# Nanobody variants against a DUF4258 domain-containing protein

The target was a DUF4258 domain-containing protein from Alphaproteobacteria.

Target sequence: MTAFRIRFTRHALDAMERRAIPAEWVEKTISAPDAIEPDPAGGGLLRAWRALPEAGGRSLRVVHRHEDPDIVVVVVTVFLDRGRESR

Starting nanobody: EVQLVESGGGLVKPGGSLRLSCAASGFTLKNVLMAWFRQAPGKEREFVSAILGDGYTSYADSVKGRFTISRDNAKNSLYLQMNSLRAEDTAVYYCARPDIDNLSGYTIPFGYWGQGTLVTVSS

This is the structural model for those sequences.
Amino acid sequence: MTAFRIRFTRHALDAMERRAIPAEWVEKTISAPDAIEPDPAGGGLLRAWRALPEAGGRSLRVVHRHEDPDIVVVVVTVFLDRGRESR
Amino acid sequence: EVQLVESGGGLVKPGGSLRLSCAASGFTLKNVLMAWFRQAPGKEREFVSAILGDGYTSYADSVKGRFTISRDNAKNSLYLQMNSLRAEDTAVYYCARPDIDNLSGYTIPFGYWGQGTLVTVSS
Repeated sequence: MTAFRIRFTRHALDAMERRAIPAEWVEKTISAPDAIEPDPAGGGLLRAWRALPEAGGRSLRVVHRHEDPDIVVVVVTVFLDRGRESR
Repeated sequence: EVQLVESGGGLVKPGGSLRLSCAASGFTLKNVLMAWFRQAPGKEREFVSAILGDGYTSYADSVKGRFTISRDNAKNSLYLQMNSLRAEDTAVYYCARPDIDNLSGYTIPFGYWGQGTLVTVSS
């Protein structure tokens, strides 16, 4: 297999629909984030950010976790952050 | 232009070790999802290992515990440390990067590949 799989929780899909976030933006953010760090909620959750020109200068924040062994990334929720500044 | 150049392959006896390198140019490797694949003669290319932007690593079951993926951001390079090599590890090894301009949203296909480096494990 020469591809990763991305799985979206129901909560993530609902957030994406509500915020008009296409799955391609999520995939791009996971593949090449501008920044990534542990999520404050803990439990192995991570948050990745990527500034997206197509999102009007906002950064997409993707809260996700990994599932071993088959290179599965599980997206838990997503946000568009206007106030995401340098860290 | 994105380029990936693998090196470090060679002939080694079973039980031996090799360290493969992948020099990246045309992009900054830091935080980018990177992977190693391999292709044995007459077989399909198969996943070996990956490293994500957060440093999470994953391995195919057949190499788990023997191979270690890593990166050196200062050298813009990806590595594969291969220990306890077996005849079954004989293959051309490729490093790869996703093509983020042709995404489907539900898989991350690898679209940039090096030319490969040959590893032969033989008595």

All structures and binding effects described here came from computation rather than measurement.

## Step 1: Leucine 52 to methionine

Versus the starting template, the variant with leucine 52 changed to methionine (numbering is sequential along each chain) was probably an equally good binder. In CDR2, Leu52 had rested against target His66. Methionine kept that contact and reached target Phe4, but binder Ala50 lost its own contact with Phe4, suggesting an even trade. The template kept leucine.

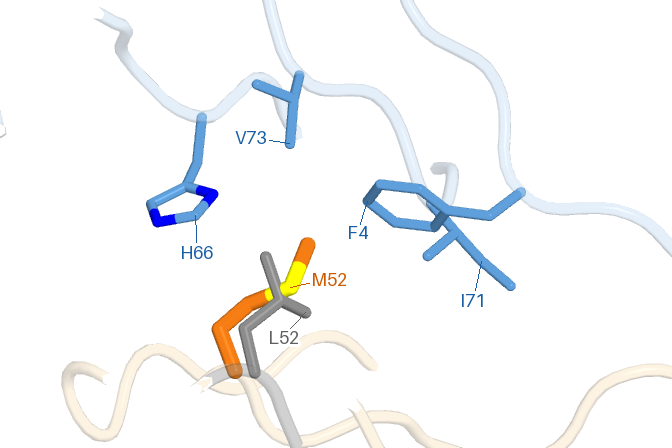
Leucine 52 to methionine, with the old side chain in gray, the new one in orange, and target Phe4, His66, Ile71 and Val73 in blue. Here and below, any dashes link polar atoms that lie close in one sampled model; a bond that most other predictions lack is treated as absent in the text.

## Step 2: Isoleucine 100 to tyrosine

In simulations of the complex, the isoleucine 100 to tyrosine variant was predicted to bind less favorably than the template. Ile100 in CDR3 had leaned on target Lys28. The variant could not be placed reliably on the target, so a poor fit for the larger ring was only a possible explanation. The mutation was dropped.

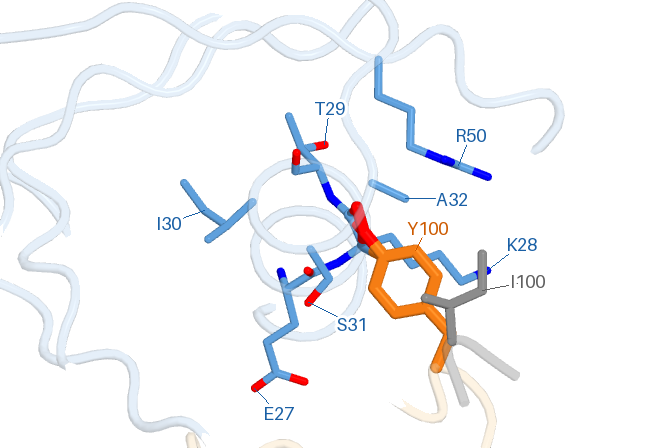
Isoleucine 100 to tyrosine, with target Glu27 through Ala32 and Arg50.

## Step 3: Valine 32 to glutamine and isoleucine 100 to tryptophan

When valine 32 was changed to glutamine and isoleucine 100 to tryptophan, binding was expected to weaken. Val32 in CDR1 had grazed target Ser31 and Ala32, and binder Ile100 had met target Lys28. No dependable binding geometry emerged. Another aromatic at position 100 suggested a size limit, although the polar glutamine may have contributed. Neither mutation was kept.

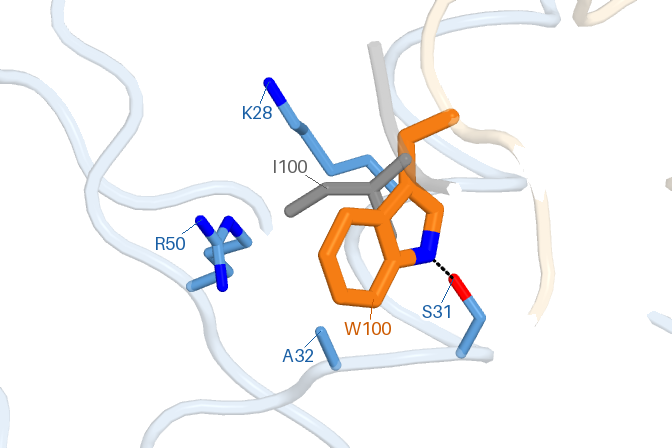
Isoleucine 100 to tryptophan, with target Lys28, Ser31, Ala32 and Arg50.

## Step 4: Leucine 33 to tyrosine and proline 98 to valine

The variant combining leucine 33 to tyrosine with proline 98 to valine was probably a weaker binder than the template. Leu33 in CDR1 had sat against target Phe4 and Ser31, sharing a backbone hydrogen bond with Ser31, which Pro98 in CDR3 also touched. The variant's placement was uncertain. Tyrosine may have crowded the site, or removing proline may have loosened the loop. The template stood.

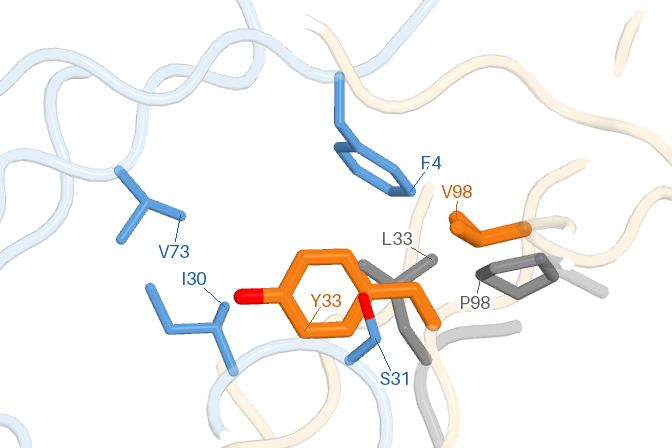
Leucine 33 to tyrosine and proline 98 to valine, with target Phe4, Ile30, Ser31 and Val73.

## Step 5: Tyrosine 106 to methionine and isoleucine 108 to leucine

With tyrosine 106 changed to methionine and isoleucine 108 to leucine, the nanobody was computed to bind less favorably than the template. These CDR3 residues had hydrogen-bonded backbone to backbone with a target strand, at Ile6 and Phe4 respectively. Tyr106 had also touched target Phe8, while Ile108 had nestled among target Phe4, Ile6 and Ile30.

The variant gave no trustworthy complex and was set aside. Beta-branched isoleucine favors an extended backbone more than leucine does, so the strand pairing may have suffered, but neither mutation was tested alone.

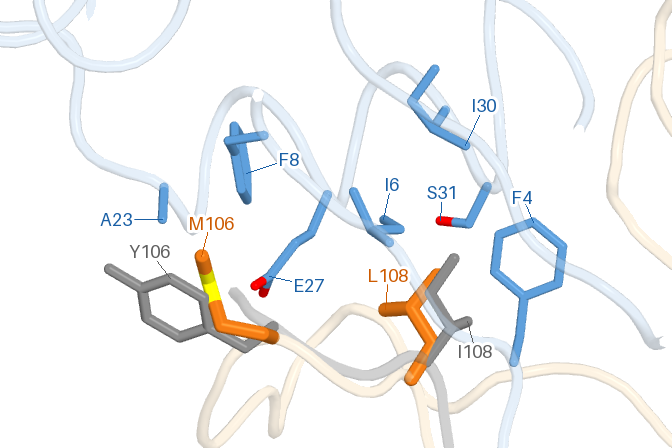
Isoleucine 108 to leucine and tyrosine 106 to methionine, with target Phe4, Ile6, Phe8, Glu27 and Ile30.

## Step 6: Isoleucine 100 to leucine

When isoleucine 100 was changed to leucine, binding was predicted to strengthen greatly. The CDR3 side chain shifted its contact from target Lys28, in a helix, to target Ala32, in the loop just beyond. The two amino acids are equal in size but branch at different carbons, so the gain probably came from shape. This variant became the template.

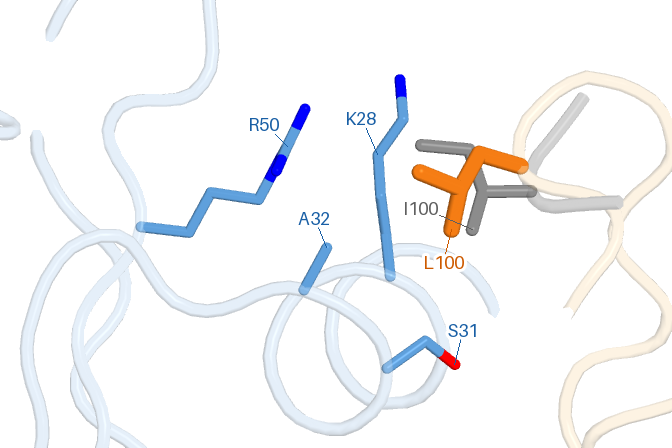
Isoleucine 100 to leucine, with target Lys28, Ser31, Ala32 and Arg50.

## Step 7: Valine 32 to isoleucine and leucine 100 to isoleucine

Versus the template, the variant carrying valine 32 to isoleucine and leucine 100 to isoleucine was probably a much weaker binder. Binder residue 32 went from brushing target Ala32 to resting against it, while binder residue 100 gave up its firm contact there and only skimmed target Ser31 and Ala32. Given step 6, the loss of leucine was the likely cause. The template kept Val32 and Leu100.

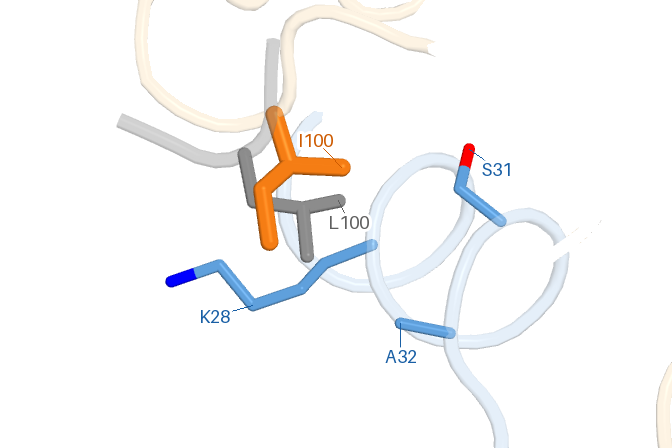
Leucine 100 to isoleucine, with target Lys28, Ser31 and Ala32.

## Step 8: Leucine 52 to valine and serine 104 to asparagine

In simulations, the variant with leucine 52 to valine and serine 104 to asparagine was predicted to bind more favorably than the template. The shorter Val52 met target Ile36 instead of His66, and Asn104 in CDR3 preserved serine's backbone hydrogen bond to target Glu27. Meanwhile, binder Asp54 parted from target Ile36 and Leu46, and binder Tyr106 from target Phe8. These contacts did not readily explain the gain. Both mutations were carried forward.

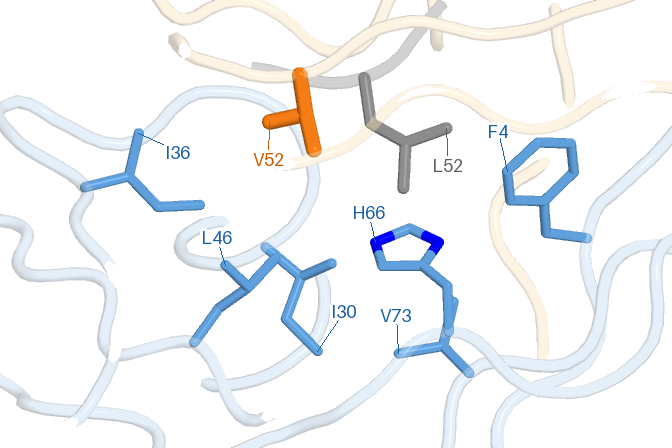
Leucine 52 to valine, with target Phe4, Ile30, Ile36, Leu46, His66 and Val73.

## Step 9: Glycine 55 to valine and serine 58 to glycine

When glycine 55 to valine and serine 58 to glycine were applied in CDR2, contact with the target was expected to strengthen. Gly55 had scarcely reached target Leu46, whereas valine lay against target Ile36, Glu37, Pro38 and Leu46. Ser58 had lacked a steady partner, and glycine only brushed target Asp68. Binder Tyr56 and Asp61 gained contacts with target Asp68 and Pro69, respectively.

Covering a largely hydrophobic patch plausibly helped, though the two mutations were not separated. Both entered the template.

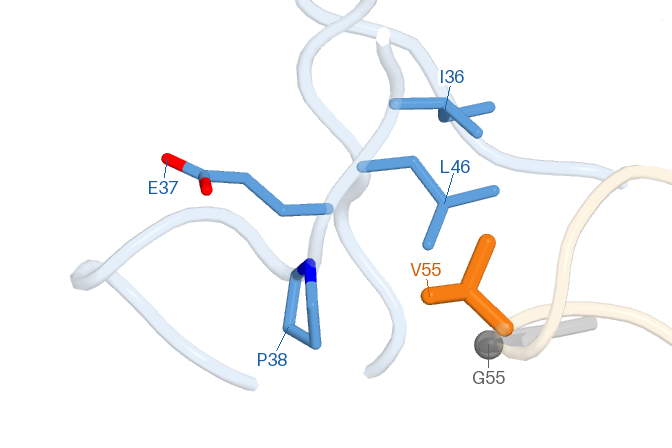
Glycine 55 to valine, with target Ile36, Glu37, Pro38 and Leu46.

## Step 10: Tyrosine 106 to histidine

The tyrosine 106 to histidine variant was probably as good a binder as the template. The backbone hydrogen bond with target Ile6 survived, though binder Ala50 lost contact with target Phe4. Since the tyrosine had already left target Phe8, its ring apparently had little to lose. Tyr106 stayed.

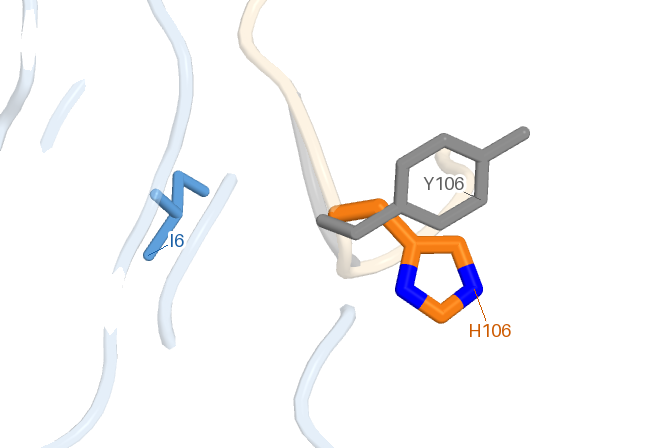
Tyrosine 106 to histidine, with target Ile6.

## Step 11: Proline 98 to histidine and glycine 105 to phenylalanine

In the modelled complex, the variant with proline 98 to histidine and glycine 105 to phenylalanine was predicted to bind far less favorably than the template. His98 stayed against target Ser31 and added a hydrogen bond to its backbone. However, CDR3 residues 104 and 105 both lost their backbone hydrogen bonds to target Glu27, and binder Tyr56 no longer rested on target Asp68. Glycine may have allowed a loop shape that presented the backbone to Glu27's carboxylate. Both mutations were dropped.

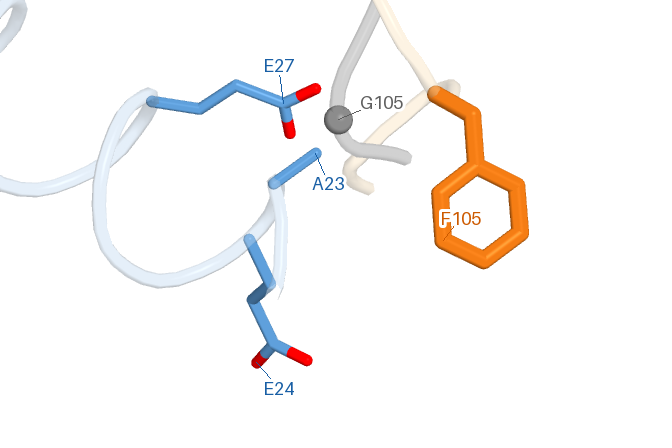
Glycine 105 to phenylalanine, with target Ala23, Glu24 and Glu27.

## Step 12: Glycine 105 to valine and phenylalanine 110 to aspartate

When glycine 105 was changed to valine and phenylalanine 110 to aspartate, binding was predicted to weaken sharply. Gly105 had bonded to target Glu27, while Phe110 in CDR3 had covered target Phe4 and paired with the backbone of target Thr2. No reliable arrangement was found for the variant. Valine could have strained the loop, and charged aspartate would poorly replace an aromatic partner for Phe4. The template was unchanged.

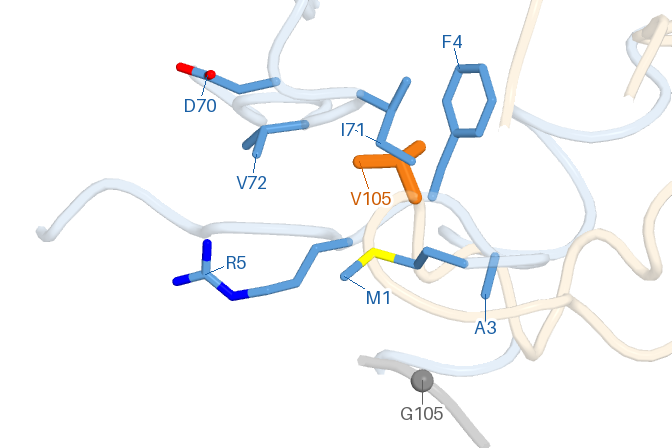
Glycine 105 to valine, with the variant laid onto the template's pose and target Met1, Ala3, Phe4, Arg5 and Asp70 through Val72 drawn.

## Step 13: Tyrosine 59 to phenylalanine

Versus the template, the tyrosine 59 to phenylalanine variant was probably an equally good binder. Either ring at this CDR2 position made only glancing contact with target Asp68 and Pro69, so the hydroxyl seemed dispensable. Binder Ala50 again lost contact with target Phe4 at no evident cost. The template retained tyrosine.

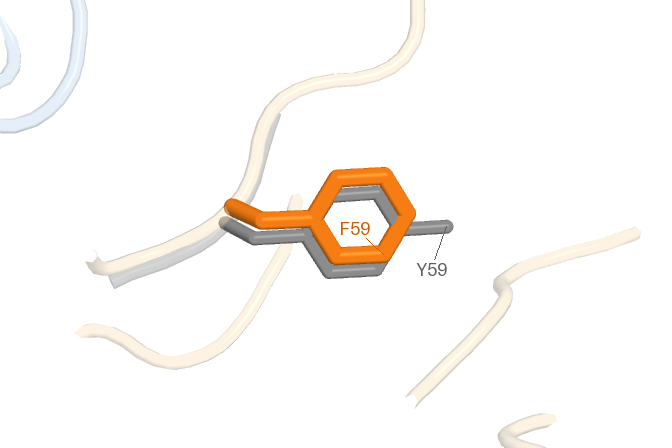
Tyrosine 59 to phenylalanine, with no target residue near enough to be drawn.

## Step 14: Valine 52 to arginine and glycine 58 to alanine

In simulations, the variant with valine 52 to arginine and glycine 58 to alanine was computed to bind about as favorably as the template. Where Val52 had met target Ile36, arginine lay along target Ile30, His64 and His66, hydrogen-bonding to both histidines and the Ile30 backbone. Ala58, like glycine, grazed target Asp68. Binder Val32 settled against target Ala32, while binder Asp61 left target Pro69.

The cost of burying a flexible, charged side chain may have offset the new bonds. Neither mutation was adopted.

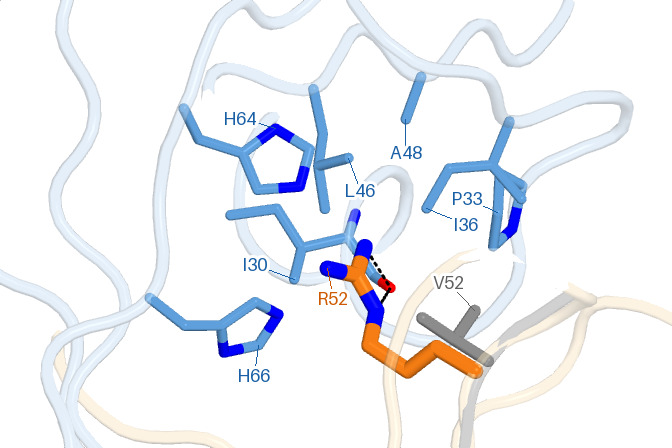
Valine 52 to arginine, with target Ile30, Pro33, Ile36, Leu46, His64 and His66.

## Step 15: Leucine 103 to asparagine and isoleucine 108 to arginine

When leucine 103 to asparagine and isoleucine 108 to arginine were applied in CDR3, binding was expected to weaken greatly. Leu103 had lain across target Glu24, Glu27 and Lys28, but asparagine hardly reached the glutamates. Arg108 kept the backbone bond and contact with target Phe4 and formed a salt bridge with Glu27, yet gave up target Ile6 and Ile30.

Elsewhere, binder Pro98, Leu100 and Tyr106 gained packing against target Phe4, Ser31 and Phe8, respectively, while binder Leu33 lost its packing against Ser31, and binder Phe47 and Ala50 theirs against Phe4. The salt bridge apparently could not repay the loss of two hydrophobic side chains, and both mutations were dropped.

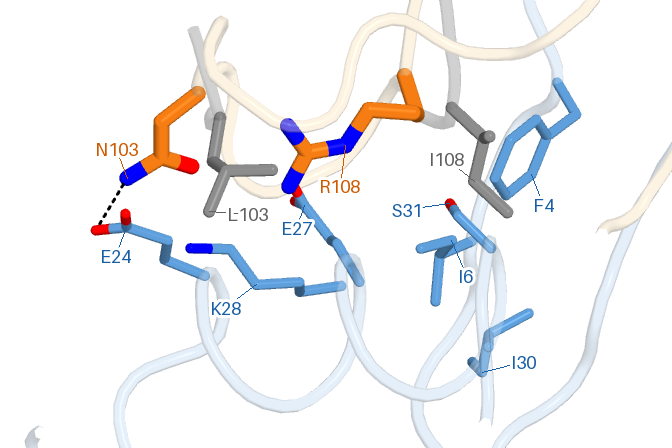
Isoleucine 108 to arginine and leucine 103 to asparagine, with target Phe4, Ile6, Glu24, Glu27, Lys28 and Ile30.

## Step 16: Tyrosine 56 to proline and glycine 105 to histidine

The variant with tyrosine 56 to proline and glycine 105 to histidine was probably a far weaker binder than the template. Tyr56 in CDR2 had touched target His66 and Asp68 and hydrogen-bonded to the latter, whereas proline made no lasting contact. His105 lost glycine's backbone bond to target Glu27. Binder Val55 also slipped off target Ile36 and Glu37, and binder Arg45 off target Thr2.

New contacts from binder Thr57 to target His66, and from binder Tyr59 and Lys64 to target Asp68, seemingly did not compensate. Either mutation could have been responsible, and neither was kept.

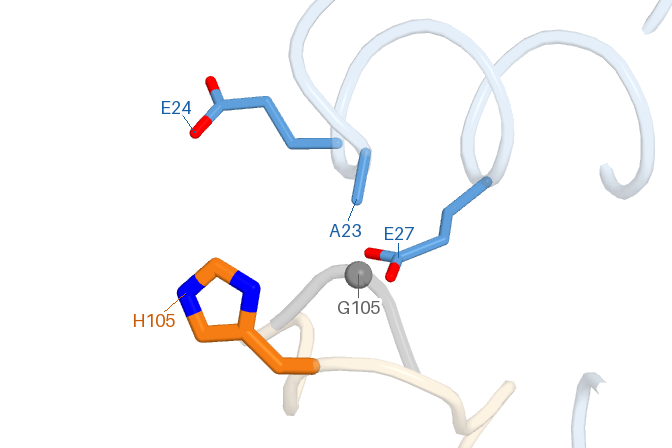
Glycine 105 to histidine, with target Ala23, Glu24 and Glu27.

## The resulting design

The best design was the template from step 9, with Val52, Val55, Gly58, Leu100 and Asn104. It was predicted to bind far better than the start, and its interface was modelled with confidence.

Final sequence: EVQLVESGGGLVKPGGSLRLSCAASGFTLKNVLMAWFRQAPGKEREFVSAIVGDVYTGYADSVKGRFTISRDNAKNSLYLQMNSLRAEDTAVYYCARPDLDNLNGYTIPFGYWGQGTLVTVSS

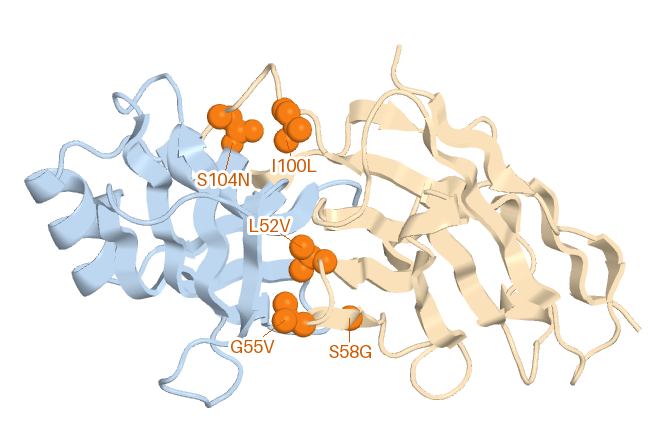
The whole final complex, with the target in pale blue, the binder in pale orange and side chains that differ from the start as orange spheres.

## What the predictions favored

The predictions favored a CDR3 whose backbone at positions 106, 108 and 110 paired with target Ile6, Phe4 and Thr2. Hydrophobic binder residues Leu33, Phe47, Ile108 and Phe110 surrounded target Phe4, and binder Leu103 lay along the target helix. The clearest single preference was for leucine at binder position 100, against target Ala32, over isoleucine or an aromatic. Glycine appeared to suit binder position 105, where the loop backbone engaged target Glu27, although every replacement came with a second mutation.

In CDR2, the favored design placed compact hydrophobic side chains at 52 and 55 against target Ile36, with Tyr56 reaching target His66 and Asp68. Binder position 52 accepted varied chemistry, and 59 and 106 tolerated other rings. The models argued against bulk at binder positions 100 and 105 and, on evidence from paired mutations only, against polar or charged residues at 103, 108 and 110 or disturbing Leu33, Tyr56 and Pro98. An added hydrogen bond or salt bridge was no assurance of better predicted binding.